# Reading the interface of a metallopeptidase minibinder

The target is a zincin-like metallopeptidase domain-containing protein from Aquidulcibacter sp. Its binding site is a mostly helical surface that mixes hydrophobic and polar side chains.

Target sequence: MRGYTVFNAEQIEGLPEAFYAAPETLPVPRTPITISEDETRWASLFARIPVTLRHGGNRAFYSKAADFIQMPLREAFRDGSQYWATLAHETAHASRHESRLDRDFGQTRFGDAGYALEELVAELASAFIGAHIGLPADHLEDHAAYIDGWLKALGDNPSSFLVAASKAQAAADWVLGEMGLGVQPSN

Starting three-helix minibinder: MLKEQFEKLLEEYPDDEEMQKLLKQFVEVLDELEESDDDEEKRRLTQQLIYQMRLIGSYYEKKEKRER

Structure prediction before any mutation:
């Protein structure tokens, strides 16, 4: 199976309509978005990551079964840093694929516990990546609540938090390594 | 709540000087964030907490490898 990567407002002809219907249903102005030097740099970094990236719809996700990332179009984000932070989060999920870090939290507890732990891993990893590549956190309305939110998915289990932080570090290292940023475990 | 979880972790690792240092530093910065009313200071403290969490994660990974 092959996915398509689209980084501009125009879609590639011949792709299934179901995945790209949202742009035609929105009253979106056709005014070009000015891309900052930071966004140009971030775009070049993420372009190095060997995961299929598709654009369309109004949801961001990583599909483990099909091994691709789906993002809304960049134009759908009012704050450009939010687009890149969201992409970092989904890319961190992509590191879980069996060909990469092979991260699987399995059925060790009730069904949603594994999803919650994986989401915490991705959220922490996206924060680590963002801090490394210079993504600002200035879009946060409540920084203390953001930090406290890291624990809501884990309940009253502090050791799971340490596991999540450790796995998030590994995910961030993988992403940054694919970006070519010189994560140097043995230099 | 996060602070309460870190207090429990401090009790679980009483003889691990590095873990004690990392967790205490995180809690100190978290206290500063919760007391701050300045948006630029909040951004700086949030970035510091993110960095410190990465250090905690890296240390824990190394610790688990040595104990296995």
């Amino acid at each position: 199976m092959r996915g398509y990567t689209v980084f501009n407002a125009e879609q590639i002809e011949g792709l299934p309509e179901a995945f790209y219907a949202a742009p035609e249903t929105l009253p979106v102005p056709r005014t070009p978005i000015t891309i900052s030097e930071d966004e140009t740099r971030w775009a070049s970094l993420f372009a190095r990551i060997p995961v299929t990236l598709r654009h369309g719809g109004n949801r961001a996700f990583y599909s483990k079964a099909a091994d691709f990332i789906q993002m809304p179009l960049r134009e759908a984000f009012r704050d450009g840093s939010q687009y890149w932070a969201t992409l970092a989060h989904e890319t961190a999920h992509a590191s879980r694929h069996e060909s990469r870090l092979d991260r699987d939290f399995g059925q060790t507890r009730f069904g949603d516990a594994g999803y919650a732990l994986e989401e915490l891993v991705a959220e922490l990893a996206s924060a680590f990546i963002g801090a490394h590549i210079g993504l600002p956190a200035d879009h946060l309305e409540d920084h203390a609540a953001y930090i406290d939110g890291w624990l809501k998915a884990l309940g009253d289990n502090p050791s799971s938090f340490l596991v999540a932080a450790s796995k998030a570090q590994a995910a961030a290292d993988w992403v940054l390594g694919e970006m070519g940023l010189g994560v140097q475990p043995s230099n | 709540m996060l602070k309460e979880q870190f207090e429990k972790l401090l009790e679980e690792y009483p003889d691990d000087e590095e873990m004690q240092k990392l967790l205490k530093q995180f809690v100190e910065v978290l206290d500063e964030l919760e007391e701050s009313d300045d948006d630029e200071e909040k951004r700086r403290l949030t970035q510091q907490l993110i960095y410190q969490m990465r250090l905690i994660g890296s240390y824990y990974e190394k610790k688990e490898k040595r104990e296995r």

The binder has 68 residues, so every residue numbered above 100 belongs to the target. All structures here, and all gains and losses in affinity, are computed rather than measured. Each candidate is made from the current lead, initially the starting design, and unfavorable candidates are discarded.

## Candidate 1: K42L/G57H

What happens when helix 3 receives leucine and histidine?

Prediction: Computed affinity falls sharply. Binder Lys42 originally rests against target His143, while Gly57 grazes Ala165, Ser166 and Gln169. Histidine may crowd that helix, but the candidate cannot be placed reliably enough to tell.

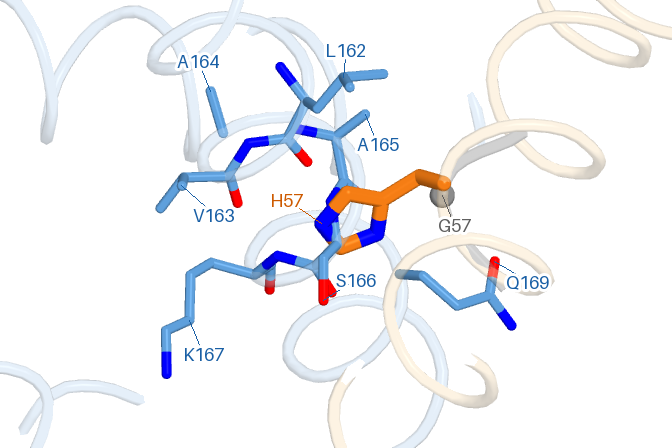
G57H overlaid on the earlier pose, with the old side chain gray, the new one orange, and target residues including Ala165, Ser166 and Gln169 blue. Throughout, dashed lines are the polar contacts of just the one model drawn; the text counts only contacts that most of the models share.

## Candidate 2: L2F/R54H/G57D

How do phenylalanine, histidine and aspartate fare together?

Prediction: They are computed to be highly unfavorable, and no dependable pose emerges. In the current lead, binder Leu2 touches Leu151 and Phe161, while Arg54 hydrogen-bonds to Gln169 and pairs with Asp173. Giving up that salt bridge while adding an acid nearby could be costly.

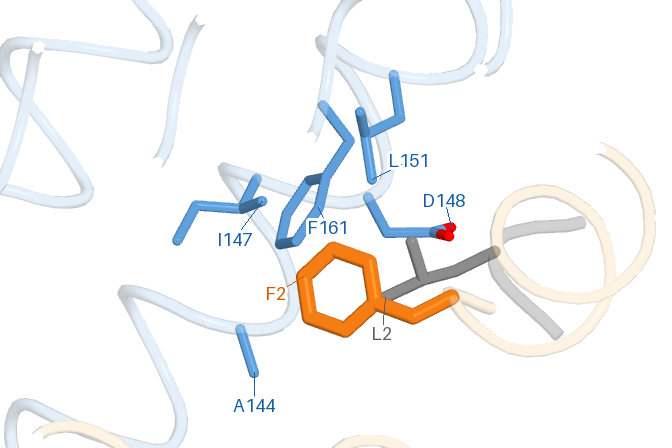
L2F with target Ile147, Asp148, Leu151 and Phe161.

## Candidate 3: L2Q/L55K

What if two leucines become polar?

Prediction: Modelled affinity rises, and this becomes the current lead. Binder Gln2 gives up leucine's contacts, and position 55 has no stable contact before or after. Elsewhere, binder Phe6 gains Leu151, while Phe26 and Ile56 gain Phe161, so the benefit may be indirect. Neither edit can be credited alone.

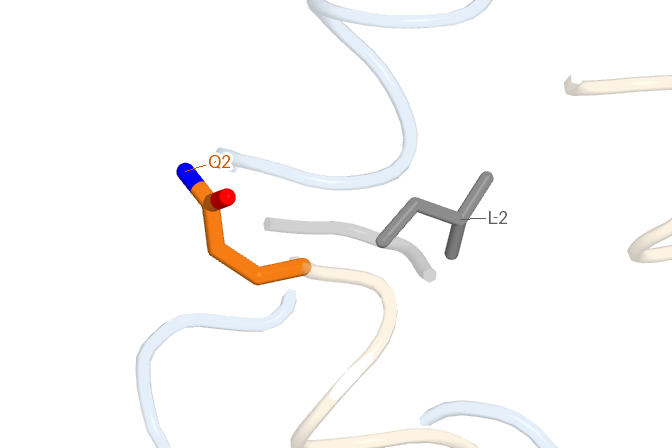
L2Q, with the old binder overlaid on the new pose and no target residue near enough to draw.

## Candidate 4: R43E/I50V/E61L

What follows from altering two charges and shortening an isoleucine?

Prediction: Expected affinity decreases greatly. Binder Glu43 keeps His143, Val50 keeps Ala127, Phe128 and Trp150, and Leu61 trades an acid near Asp173 for packing against Ala170. These contacts hardly explain the drop, although binder Gln5 loses its hydrogen bond to the Gly155 backbone.

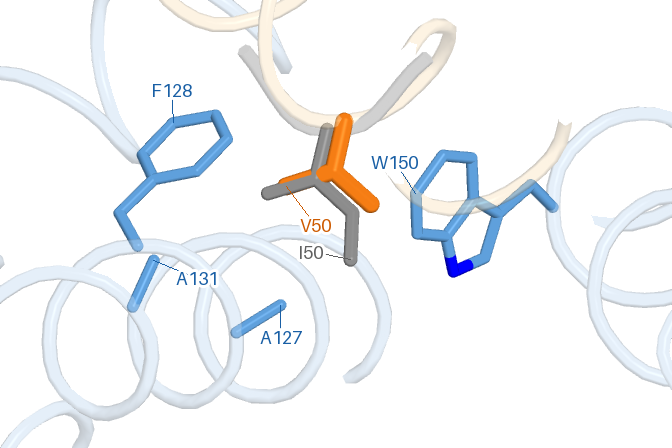
I50V with target Ala127, Phe128 and Trp150.

## Candidate 5: M1S/I50V

And if Val50 comes with an N-terminal serine?

Prediction: The pair is predicted to destabilize the complex. Binder position 1 lets go of Leu151, and position 50 loses Trp150. One carbon shorter than isoleucine, valine may fill this hydrophobic patch less completely.

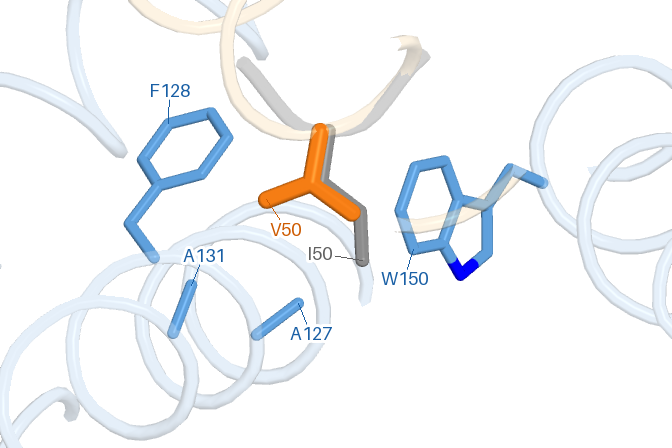
I50V beside target Ala127, Phe128, Ala131 and Trp150.

## Candidate 6: R54W/G57Y

What do two aromatic rings do on helix 3?

Prediction: Computed affinity decreases. Binder Trp54 reaches Leu124 and Ala168 but lacks arginine's salt bridge to Asp173, while Tyr57 lies against Ala165, Ser166 and Gln169. The binder shifts, and its Leu9, Tyr13 and Met19 all leave Leu162. Local gains apparently cost packing elsewhere.

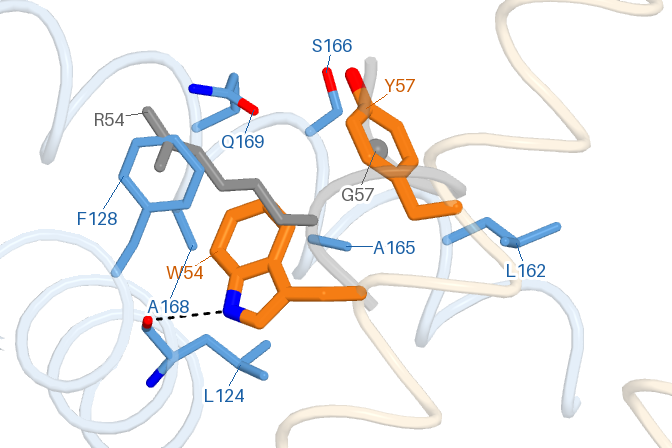
R54W/G57Y with target Leu124, Phe128, Ala165 and Gln169.

## Candidate 7: F26S/I50Q

How does the complex respond to polar residues at 26 and 50?

Prediction: The edits are computed to be strongly unfavorable. On binder helix 2, Ser26 loses Phe161, while on helix 3 Gln50 exchanges Phe128 and Trp150 for Tyr146. Polar groups probably cover these aromatic surfaces poorly.

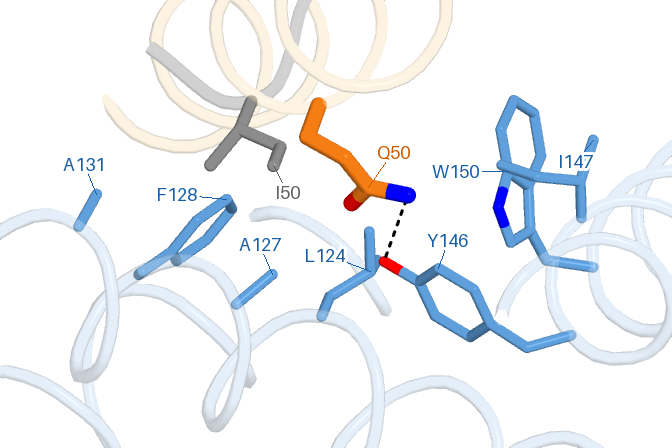
I50Q with target Ala127, Phe128, Tyr146 and Trp150.

## Candidate 8: L30D/Y60F

What comes of adding an acid and removing a hydroxyl?

Prediction: Modelled affinity falls. Binder Phe60 retains tyrosine's contacts with Leu162, Val163 and Ser166. Asp30, however, loses Leu151 and sits near target Asp148, suggesting charge repulsion, though the two edits are not tested separately.

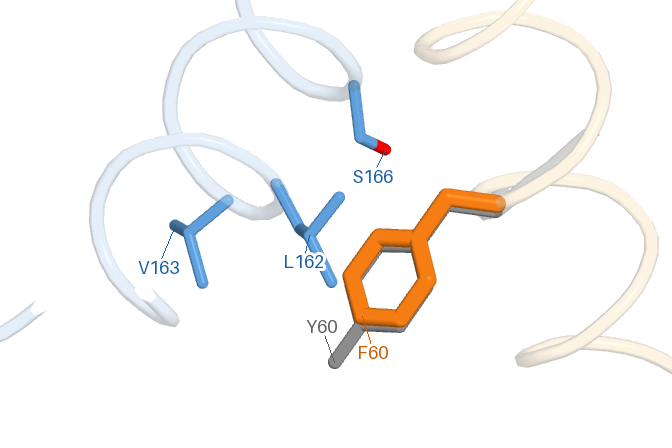
Y60F with target Leu162, Val163 and Ser166.

## Candidate 9: Q5K/T46S

What about lysine in helix 1 and serine in helix 3?

Prediction: Expected affinity decreases. Binder Lys5 keeps the bond to Gly155 and adds one to the Leu151 backbone. Ser46 touches Leu140 but loses threonine's hydrogen bond and packing with His143. Binder Leu33, Lys42 and Arg43 also leave that histidine, which may outweigh the gains.

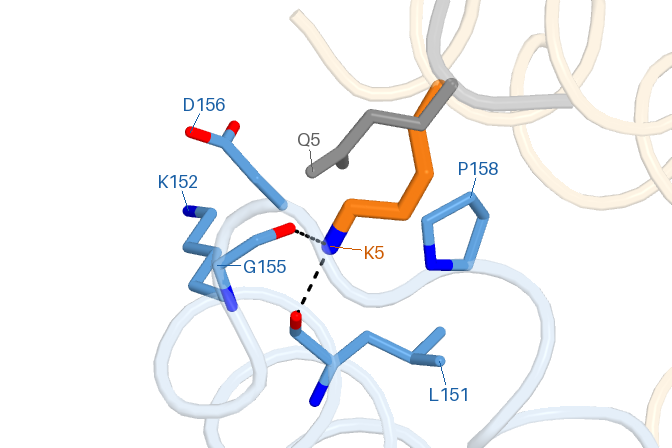
Q5K with target Leu151, Gly155 and Pro158.

## Candidate 10: L9E/E12K

What if the charges along helix 1 are rearranged?

Prediction: This is predicted to destabilize the complex severely. Both new binder residues hydrogen-bond to Ser159, but Glu9 loses Phe161 and puts a charge against nonpolar Pro158 and Leu162. The bonds may not repay the cost of stripping water from a carboxylate.

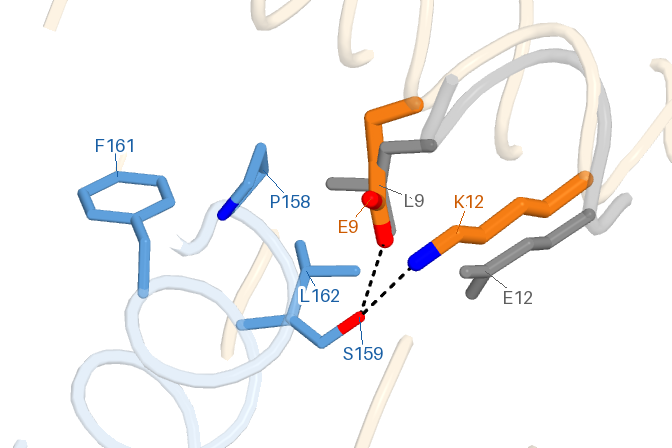
L9E/E12K with target Pro158, Ser159, Phe161 and Leu162.

## Candidate 11: F6Y/L9M/L33I

How do three conservative edits add up?

Prediction: Computed affinity falls steeply. Binder Tyr6 loses Phe161 and only brushes Leu151, Met9 loses Leu162, and Ile33 leaves His143 and Ile147. Side-chain shape seems to matter here as well as hydrophobicity.

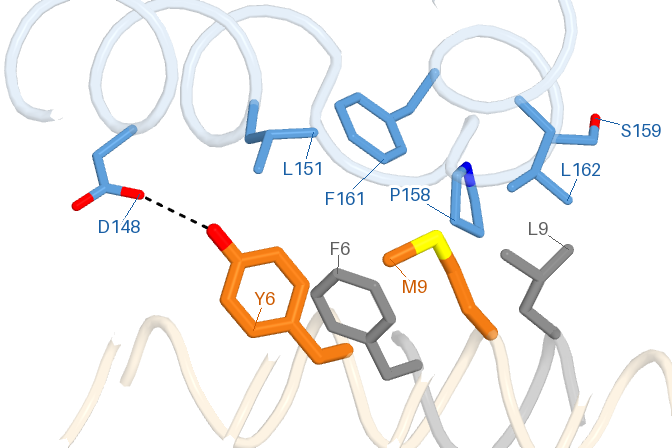
F6Y/L9M with target Leu151, Pro158, Phe161 and Leu162.

## Candidate 12: M19V/F26V/G57L

What happens when helix 2 sheds bulk and helix 3 acquires it?

Prediction: The combination is computed to be very unfavorable. Binder Met19 and Phe26 previously meet Leu162 and Phe161, respectively. Valines may fall short and Leu57 may crowd the target, but without a trustworthy pose this is conjecture.

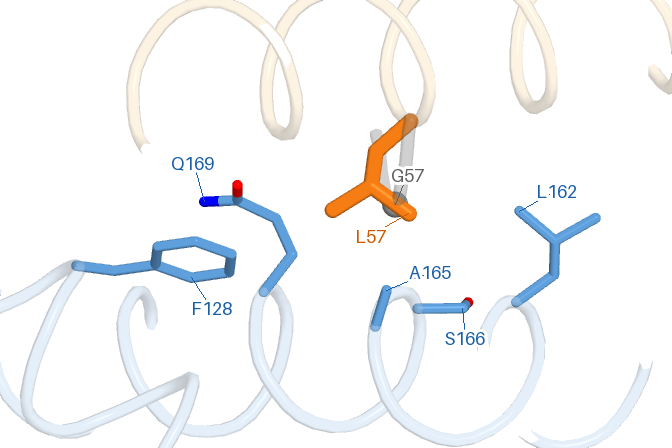
G57L with target Ala165, Ser166 and Gln169.

## Candidate 13: K42W/I50W

What does tryptophan do at both 42 and 50?

Prediction: Modelled affinity decreases sharply. Binder Trp42 leaves His143 and merely skims Ala137 and Leu140. Trp50 keeps Ala127 and Phe128 but loses target Trp150, perhaps because its ring cannot settle where isoleucine fits.

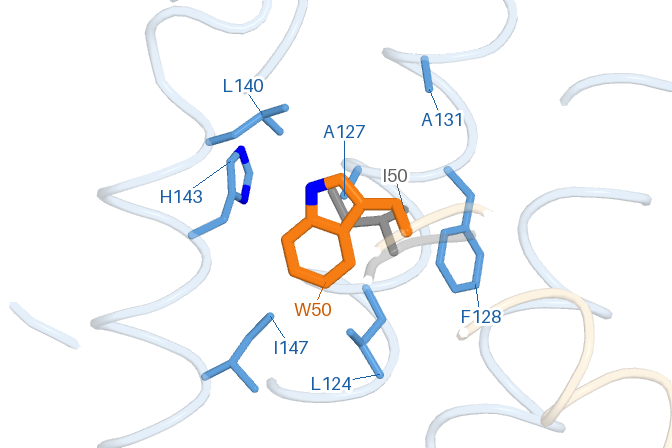
I50W with target Ala127, Phe128, Leu140 and His143.

## Candidate 14: M1S/R54Y/S58K

How does Ser1 fare alongside tyrosine and lysine on helix 3?

Prediction: These edits are predicted to stabilize the complex, and all three enter the current lead. Binder Tyr54 keeps Phe128 and Gln169, adds His132 and hydrogen-bonds to Asp173. Where Ser58 only grazes Gln169, Lys58 lies against it and takes over the salt bridge to Asp173. Binder Glu61 gains a hydrogen bond to Gln169, while Ser1 again loses Leu151. Dividing arginine's packing and charge between two residues plausibly helps.

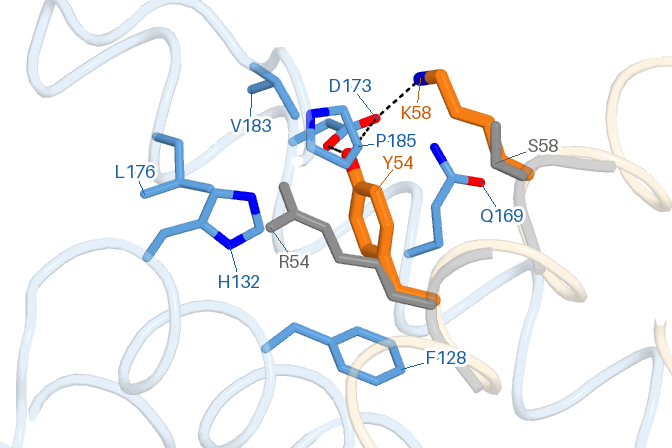
R54Y/S58K with target Phe128, His132, Gln169 and Asp173.

## Candidate 15: F6M/L9V

What if helix 1 carries smaller hydrophobic residues?

Prediction: Expected affinity falls. Binder Met6 keeps Phe161 but loses Leu151, while Val9 still meets Pro158 and Leu162. A flexible methionine may span the surface less well than a phenyl ring.

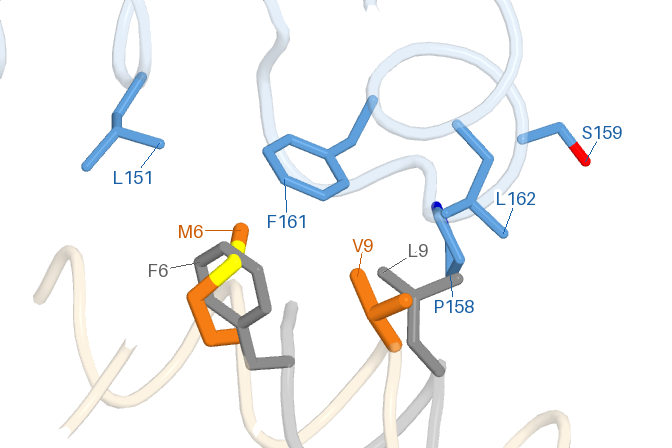
F6M/L9V with target Leu151, Pro158, Phe161 and Leu162.

## Candidate 16: F26Y/E34K/I50V

What results when Val50 accompanies a new hydroxyl and a charge reversal?

Prediction: The set is computed to be unfavorable. Binder Tyr26 loses Phe161 and Val50 loses Trp150, while position 34 has no lasting contact in either form. Thinner packing on the target's aromatic rings is a likely cause.

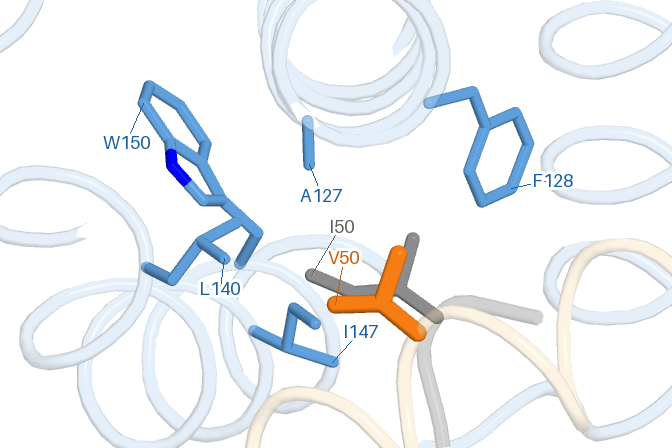
I50V with target Ala127, Phe128, Ile147 and Trp150.

## Candidate 17: Q2L/I50V

And if Val50 is paired with the original Leu2?

Prediction: Computed affinity decreases. In the current lead, binder Gln2 hydrogen-bonds to Asp148 and touches Leu151, whereas Leu2 offers only a backbone bond to Asp148. Val50 trades Trp150 for Leu140, and binder Phe26 and Leu30 lose Phe161 and Leu151, respectively. Either edit could contribute.

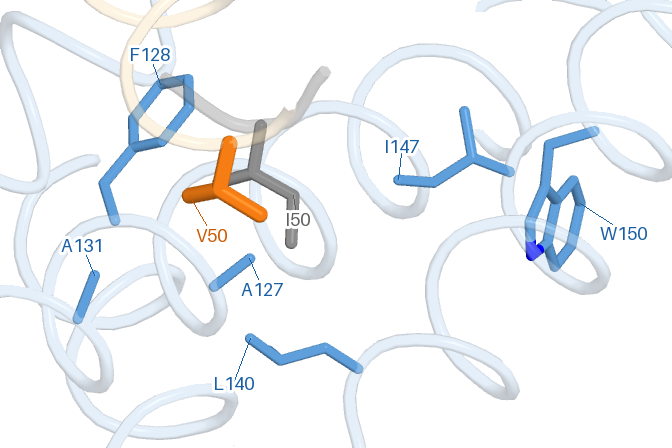
I50V with target Ala127, Phe128, Leu140 and Trp150.

## The resulting design

Candidate 14 is the best overall, carrying M1S/L2Q/R54Y/L55K/S58K. Its predicted affinity is far above that of the starting design, and its interface is modelled with confidence.

Final sequence: SQKEQFEKLLEEYPDDEEMQKLLKQFVEVLDELEESDDDEEKRRLTQQLIYQMYKIGKYYEKKEKRER

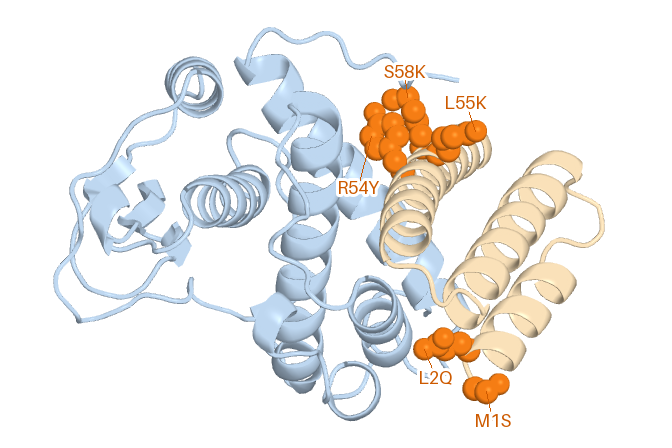
The final complex, with the target pale blue, the binder pale orange and side chains that differ from the start as orange spheres.

## What does this target want from a binder?

The predictions favor closely fitted hydrophobic packing. Binder Ile50 and Met53 cover target Phe128 and Trp150, while binder Phe6, Leu9, Phe26 and Leu30 cover the surface formed by Leu151, Pro158, Phe161 and Leu162. Binder Leu33 and Thr46 extend the interface around Ile147.

At the edges, they favor matched polar groups: binder Gln2 near Asp148, Gln5 at the Gly155 backbone, and a hydrogen-bonding aromatic at 54 together with a positive charge at 58, both facing Asp173.

They disfavor candidates that replace Gly57, put acids at 9 or 30, alter either phenylalanine at 6 or 26, or make Ile50 smaller, bulkier or polar. Because every candidate combines edits, these preferences are inferences, best supported where the same pattern recurs.